# Nanobody replacements against an Asp23/Gls24 family protein

The starting design is a nanobody (VHH) that lies across a mostly helical face of its target, an Asp23/Gls24 family envelope stress response protein from Bacillaceae. Nothing here is measured: the structures are predicted, and every outcome is inferred from them.

Target sequence: MKKSGKIMPKQNREVCRAVCAIVHANINENVFFQQSGVKTRISRLRRNAFADNGVIVELDQGYVKIKVYVDTIVGEYSILLNATELQKNLEEDIVLLTSFLPKEIDVIITGINVKKTQ

Starting nanobody: QVQLQESGGGLVQAGGSLRLSCAASGNTSSIYGAGWYRQAPGKEREFVAGILEDFTNYADSVKGRFTISRDNAKNTVYLQMNSLKPEDTAVYYCAARDYETPRTYWGQGTQVTVSS

Computed backbone of the complex, before any changes:
């Protein structure tokens, strides 16, 4: 009998799923990044945390903290500037669609690829 | 290049209902999410409801009373507002999120007034 004693309240899980969907949509459309080829382990998740395909979301009283694991695509662009732009777009989307305020958005580069693979 | 037009606002007695519509026109092919915000006089604009794919989310103050939905064939998002209270009085704004720049489009707003 698998039960939800270890998972966050249902409403908070729904918010975390929305945040992950927002992050994945932004990565999918970004020309400089793609979902990390290194699978993110979901070990040691705290009670208020959620993980999905290279995104870790933590909720804390109306605030959200996000870690996003991506590979960068080879090119003649600043990785820092493009990561900053991704952070800005994520912040705007999350505030608009969930009302949660992103307190921290970490973009973590785990690899470099020649082309997007999907 | 996307325009949003809200409609359906008005004056209603407490306990009543209204349905707001937000119609999108223009190049809507990259719109992936939408939401409703409201702003009462002297207050900051606040989130009411959001919709993204199959996910919906609501501010605590409207849960159980308001329902967001959409009709993709009409490029329209709805906000069904039931059991209205005077504190729901505000200008309601529709917003849409686009994958492309500009990332957010806003409507001009529609007034909802709930009287005692």

Numbering is sequential along each chain and follows no antibody scheme. Binder framework residues Y37, F47 and W106, with A95 and T104 of CDR3, gather around the target's hydrophobic L96 and L97. In CDR2, L52 and F55 rest on the target helix between E14 and I22. Binder Y32, R97 and R103 make polar contacts with target D93, while binder Y99 meets target A25 and E29. This design is the first lead, and each mutant is built on and compared with the current lead.

## R to Y at position 97

The first mutant changes R to Y at position 97 in CDR3. The arginine forms salt bridges with target E92 and D93 and lies against L96 and L97. The predicted effect is negative. The mutant cannot be placed reliably, perhaps because nothing makes up for the lost charge pairing.

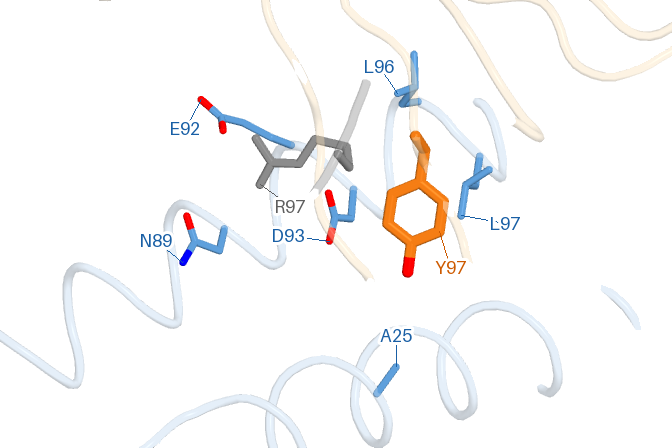
R (gray) to Y (orange) at binder position 97, with target residues including E92, D93 and L96 in blue. Each close-up shows one of several predicted models, with close polar atoms joined by dashes; the text goes by what most predictions agree on, which may be fewer bonds.

## G to N at position 33

The replacement G to N at position 33 adds a side chain where CDR1 grazes target L97. Its predicted effect is negative, and the binding mode becomes uncertain. Asparagine may be too large for this spot.

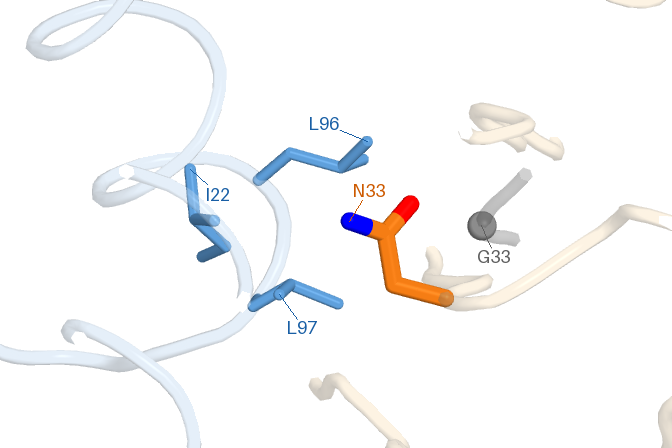
G to N at position 33, with target I22, L96 and L97.

## F to I at position 55

Binder F55 in CDR2 covers target E14, V15 and A18. Changing F to I at position 55 has a positive predicted effect, and this mutant becomes the lead. Isoleucine contacts target R17 and A18, and binder Y32 settles against target D93. A compact, branched side chain probably fits this helix surface better than a broad ring.

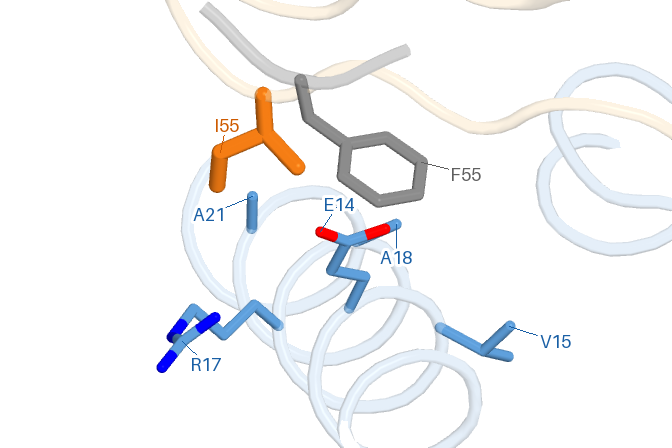
F to I at position 55, with target E14, V15, R17 and A18.

## G to R at 33, G to L at 50, L to F at 52, R to E at 97

This mutant combines G to R at position 33, G to L at 50, L to F at 52 and R to E at 97. Both glycines skim target L97, the leucine contacts target A21 and I22, and the arginine pairs with target E92 and D93. The predicted effect is strongly negative, with no dependable model of the complex. Crowding and repulsion between acids are both plausible, but no single replacement can be blamed.

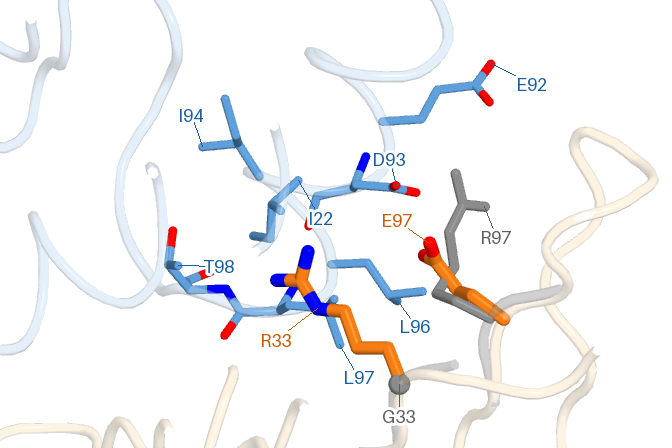
R to E at position 97 and G to R at 33, overlaid on the lead's pose near target E92, D93 and L97.

## Y to R at position 32

In CDR1, Y to R at position 32 replaces a ring that touches target A25 and hydrogen-bonds to D93. The predicted effect is positive, and the replacement is carried forward.

The arginine only brushes target A25 and E29, but its neighbors rearrange. Binder Y99 gains a hydrogen bond to target D93 and contact with N26, and binder L52 reaches target A25. Binder R103 lets go of target N26, N89 and D93. The gain may come from this reorganization or from placing positive charge near target E29.

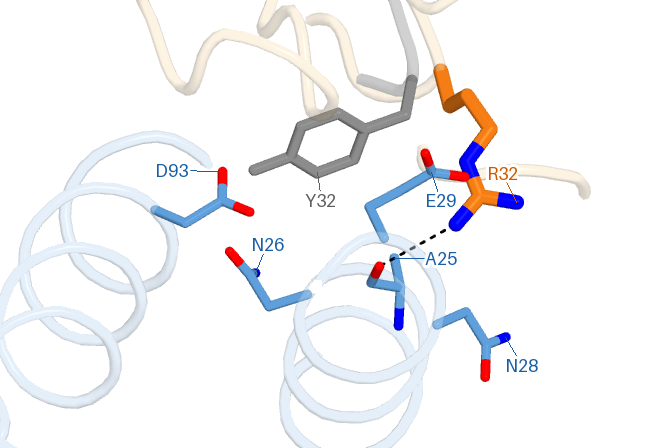
Y to R at position 32, with target A25, E29 and D93.

## L to Y at 52, R to M at 97, Y to R at 99, T to R at 104

Here L to Y at position 52 accompanies R to M at 97, Y to R at 99 and T to R at 104. On the target, the leucine covers A21, I22 and A25, the arginine pairs with E92 and D93, the tyrosine hydrogen-bonds to D93, and the threonine touches L96. Together they have a negative predicted effect.

Binder Y52 adds contact with target L97, and binder M97 lies on target D93, L96 and L97 without salt bridges. Binder R99 pairs with target E29, while binder R104 bonds to the backbone of target E92. Target L96 loses binder positions 104 and 106 as partners. The losses may outweigh the gains, even though binder R103 returns to target D93.

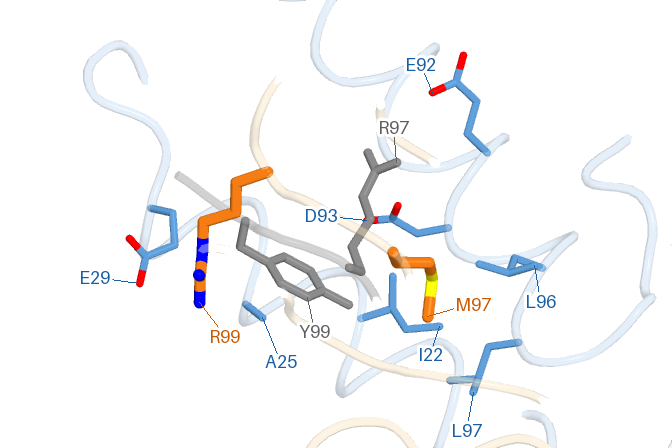
R to M at position 97 and Y to R at 99, with target E29, E92, D93 and L96.

## R to K at 32, G to M at 35, I to L at 51, R to T at 97

The replacements are R to K at position 32, G to M at 35, I to L at 51 and R to T at 97. Binder R32 lightly contacts target A25 and E29, binder G35 and I51 just reach target L97, and binder R97 bridges target E92 and D93. The predicted effect is strongly negative, and no clear binding mode emerges. Lost salt bridges and bulk at position 35 could both contribute.

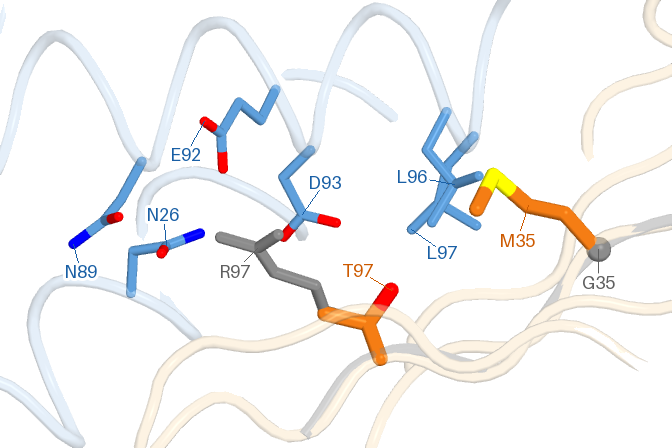
R to T at position 97 and G to M at 35, overlaid on the lead's pose near target E92, D93 and L97.

## G to V at position 35

Binder G35 makes only marginal contact with target L97. For G to V at position 35, the predicted effect is strongly negative, leaving the nanobody's placement in doubt. A branched side chain may take space that the target leucine needs.

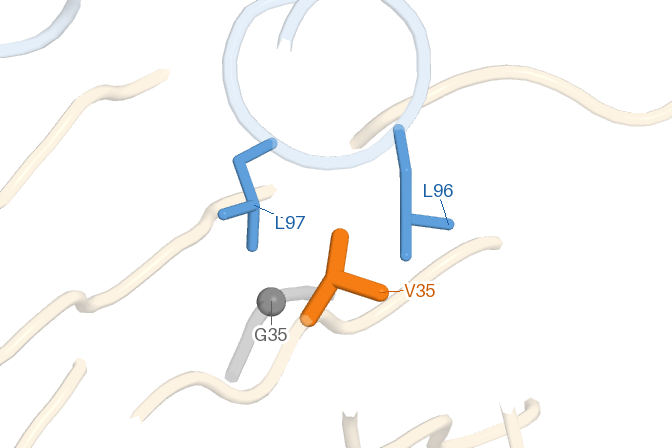
G to V at position 35, with target L96 and L97.

## P to V at position 102

In CDR3, P to V at position 102 alters a residue resting on target N89. The predicted effect is positive, so valine joins the current lead. It touches the same target residue, and the contacts do not explain the gain. Release from proline's backbone constraint is one possibility.

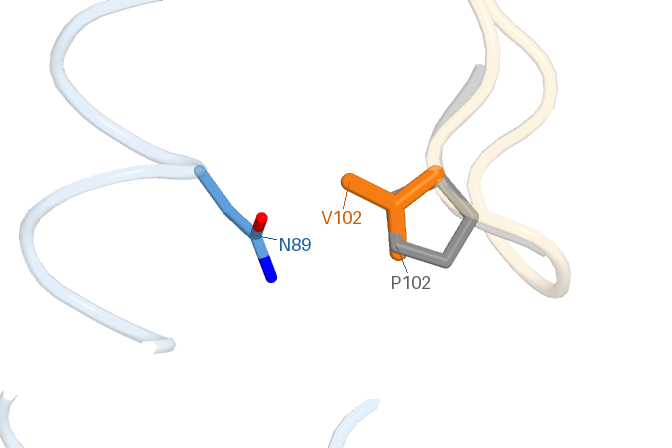
P to V at position 102, with target N89.

## R to Y at position 97, alongside R32, I55 and V102

R to Y at position 97 recurs in the updated lead, where arginine pairs with target E92 and D93, touches L96 and bonds to the N89 backbone. This time the predicted effect is strongly negative. No trustworthy complex results, suggesting that tyrosine alone cannot stand in for that network.

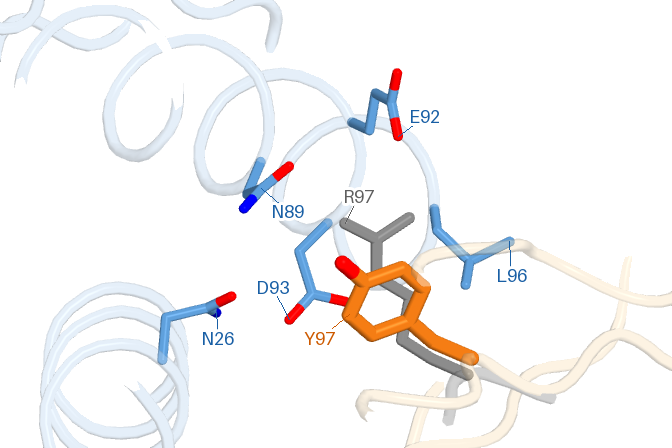
R to Y at position 97, overlaid on the lead's pose near target N89, E92 and D93.

## R to Q at position 97

With R to Q at position 97, a neutral amide replaces the partner of target E92 and D93. A strongly negative predicted effect follows, and the docking is unresolved. Glutamine can donate hydrogen bonds but probably lacks the reach and charge to hold both acids.

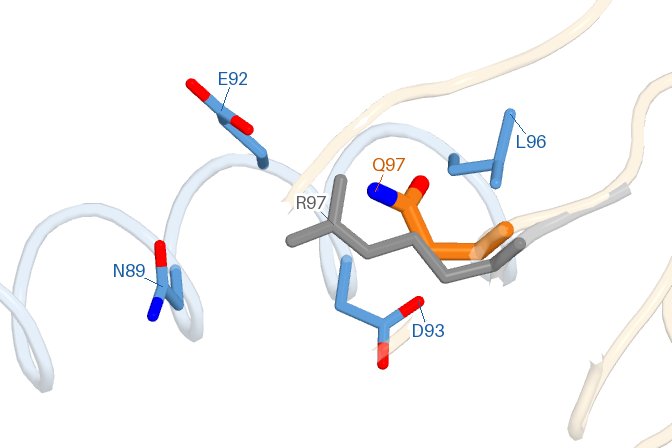
R to Q at position 97, overlaid on the lead's pose near target E92 and D93.

## R to P at position 97

R to P at position 97 exchanges the same salt-bridging arginine for a small ring. The predicted effect is strongly negative, without a reliable placement. Proline offers the target acids no partner and may also distort the base of CDR3.

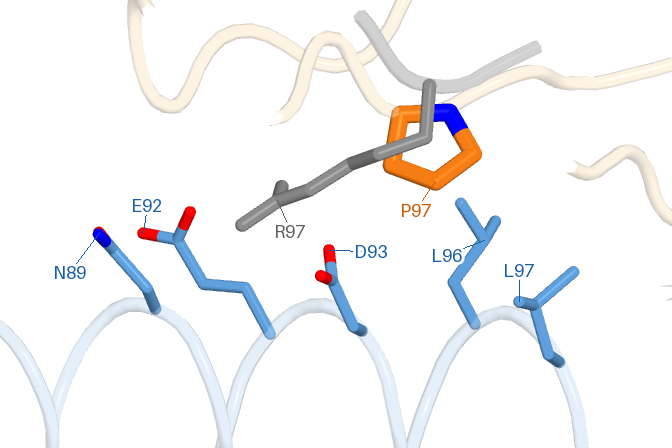
R to P at position 97, with target E92, D93 and L96.

## L to D at position 52

Binder L52 sits on target A21, I22 and A25. Changing L to D at position 52 has a strongly negative predicted effect, and the interface cannot be modelled with confidence. Burying a carboxylate against these nonpolar side chains is likely to be costly.

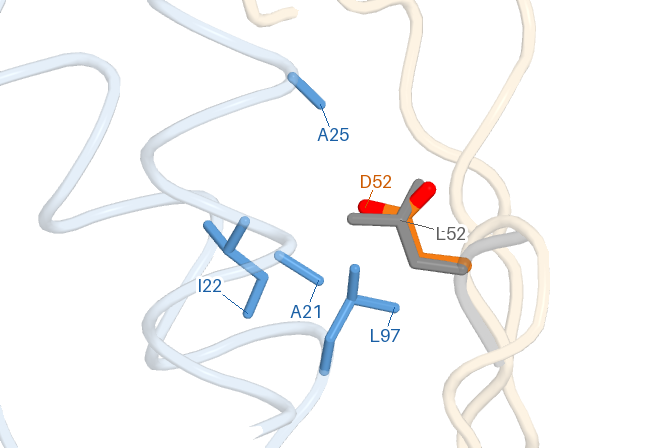
L to D at position 52, overlaid on the lead's pose near target A21, I22 and A25.

## T to M at position 104

T to M at position 104 lengthens a side chain that touches target L96. The predicted effect is strongly negative, and the mutant has no well-defined pose. Methionine usually suits a leucine neighbor, so the contacts leave this result unexplained.

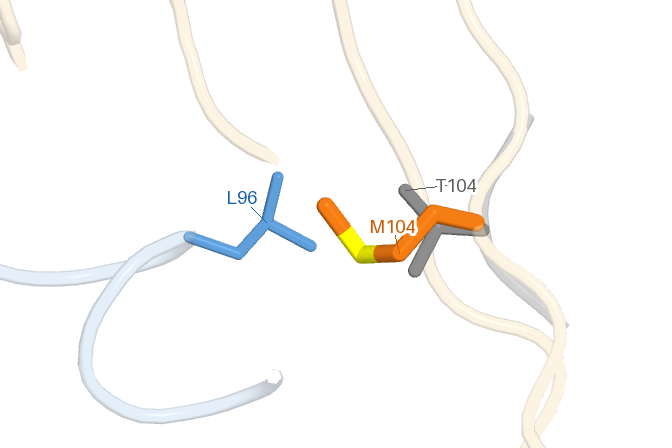
T to M at position 104, overlaid on the lead's pose near target L96.

## Y to R at position 99

This mutant carries Y to R at position 99 alone. The tyrosine lies against target A25, N26 and E29 and hydrogen-bonds to D93. The predicted effect is negative. Arginine forms salt bridges with target E29 and D93 and a hydrogen bond to N26, but binder L52 shifts from target A21 and A25 toward L97, and binder R97 loses its bond to target N89. The ring's close fit seems to be worth more than the added charge pairs.

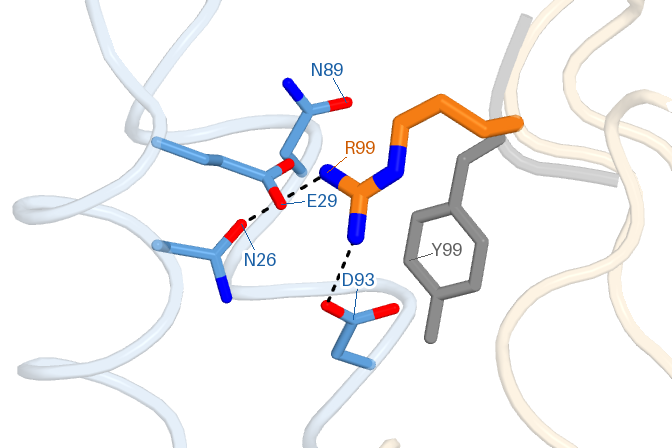
Y to R at position 99, with the lead overlaid on the mutant's pose near target N26, E29 and D93.

## R to E at position 32

In the current lead, binder R32 forms a salt bridge with target E29. Reversing the charge, R to E at position 32, gives a negative predicted effect. Glutamate finds no lasting partner, probably because target E29 repels it. Binder L52 and I55 also lose touch with target A25 and A21, respectively.

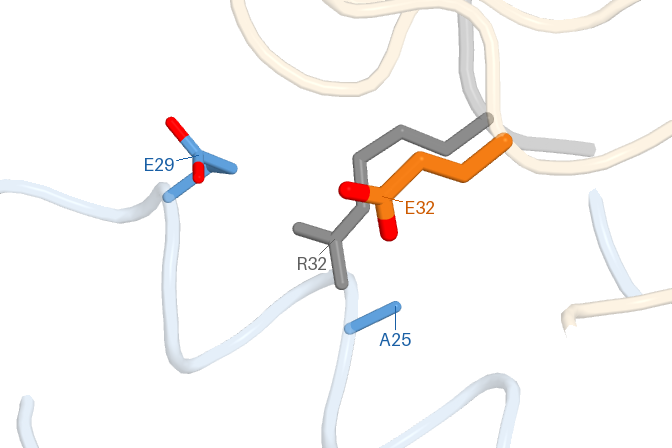
R to E at position 32, with target A25 and E29.

## G to S at 35, G to N at 50, L to I at 52, N to D at 57

G to S at position 35 comes with G to N at 50, L to I at 52 and N to D at 57. On the target, the glycines graze L97, the leucine covers A21, I22 and A25, and the asparagine touches A18 and bonds to the L97 backbone. The combined predicted effect is strongly negative, with no credible docking. Crowding or the loss of asparagine's hydrogen-bond donor could be responsible, but the causes cannot be separated.

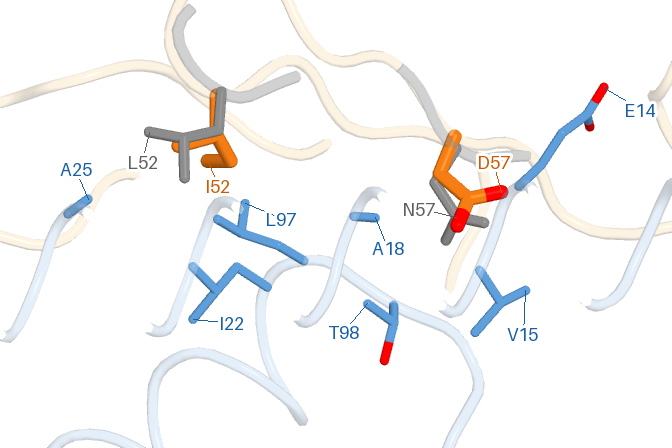
L to I at position 52 and N to D at 57, overlaid on the lead's pose near target A18, I22 and L97.

## I to P at position 51

I to P at position 51 changes a CDR2 residue that scarcely reaches target L97. The predicted effect is strongly negative, and the complex is poorly defined. With so little direct contact to lose, a disturbed backbone next to binder L52 is the likelier cause.

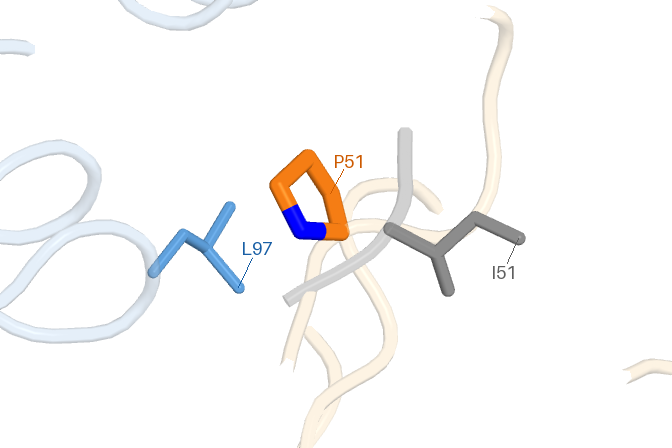
I to P at position 51, with target L97.

## S to R at 30, G to S at 33, I to V at 55, R to Y at 97

This mutant joins S to R at position 30, G to S at 33, I to V at 55 and R to Y at 97. The old serine has no persistent target contact, the glycine skims target L97, and the isoleucine rests on target A18 and A21. The arginine engages target N89, E92, D93 and L96. The predicted effect is positive, and all four replacements are kept.

Binder R30 stays free, and binder V55 retains target A21. Binder S33 hydrogen-bonds to target D93 and lies against L97, while binder Y97 hydrogen-bonds to target N89 and touches E92. Elsewhere, binder L52 trades target A21 for L97, and binder D60 reaches target Q11. Target E29 loses its salt bridge with binder R32 and now lies near the like-charged binder E53.

Tyrosine at position 97 is unfavorable both times it appears alone, so its companions evidently matter. Binder S33 may give target D93 the partner that arginine no longer supplies, although no mutant isolates this.

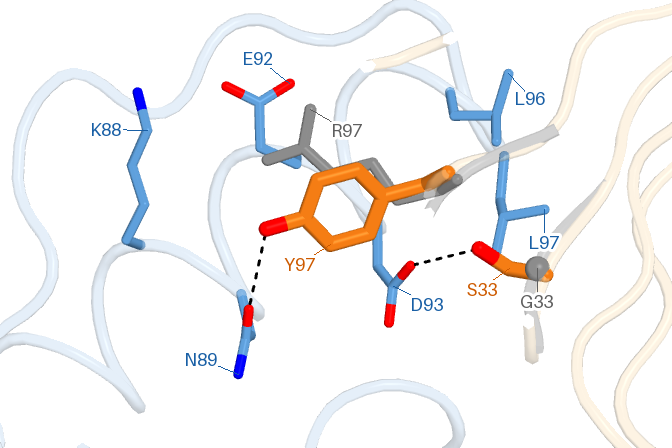
R to Y at position 97 and G to S at 33, with the previous lead overlaid on the mutant's pose near target N89, E92, D93 and L97.

## The final design

This last mutant is the best overall: QVQLQESGGGLVQAGGSLRLSCAASGNTSRIRSAGWYRQAPGKEREFVAGILEDVTNYADSVKGRFTISRDNAKNTVYLQMNSLKPEDTAVYYCAAYDYETVRTYWGQGTQVTVSS

It differs from the start in having R30, R32, S33, V55, Y97 and V102. Their joint predicted effect is strongly positive, though confidence in the modelled interface is moderate.

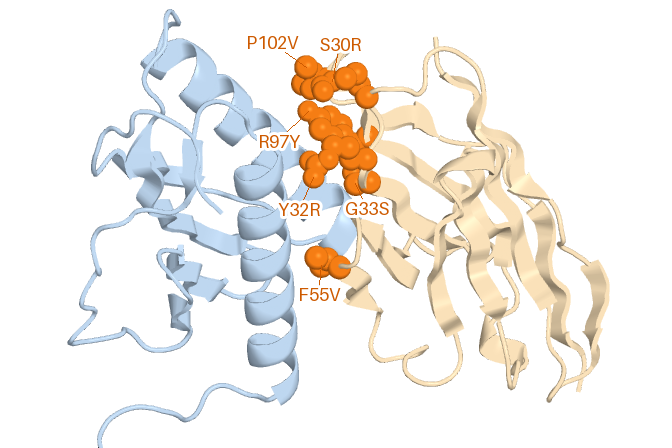
The final complex, with the target pale blue, the binder pale orange and side chains that differ from the start as orange spheres.

## What the predictions favor against this target

The predictions favor a close hydrophobic fit around target L97 and the helix bearing A18, A21, I22 and A25. Binder F47, L52 and a compact aliphatic residue at 55 supply it. Binder Y37 and N57 add hydrogen bonds to the target backbone from V95 to L97. At the edges, binder K63 pairs with target E14, and binder V102 meets target K88.

Around target N89, E92 and D93, the preferred designs offer several polar partners. Binder Y99 bonds to target D93 and fares better than arginine there. Binder position 97 favors arginine over every single replacement tried, and tyrosine succeeds only in the combination that includes S33. Near target E29, binder position 32 favors arginine over tyrosine or glutamate.

The models argue against acids at binder positions 32 and 52, asparagine at 33, valine at 35, proline at 51 or 97, and methionine at 104. They also suggest keeping the salt bridges at position 97 unless other contacts take over their role.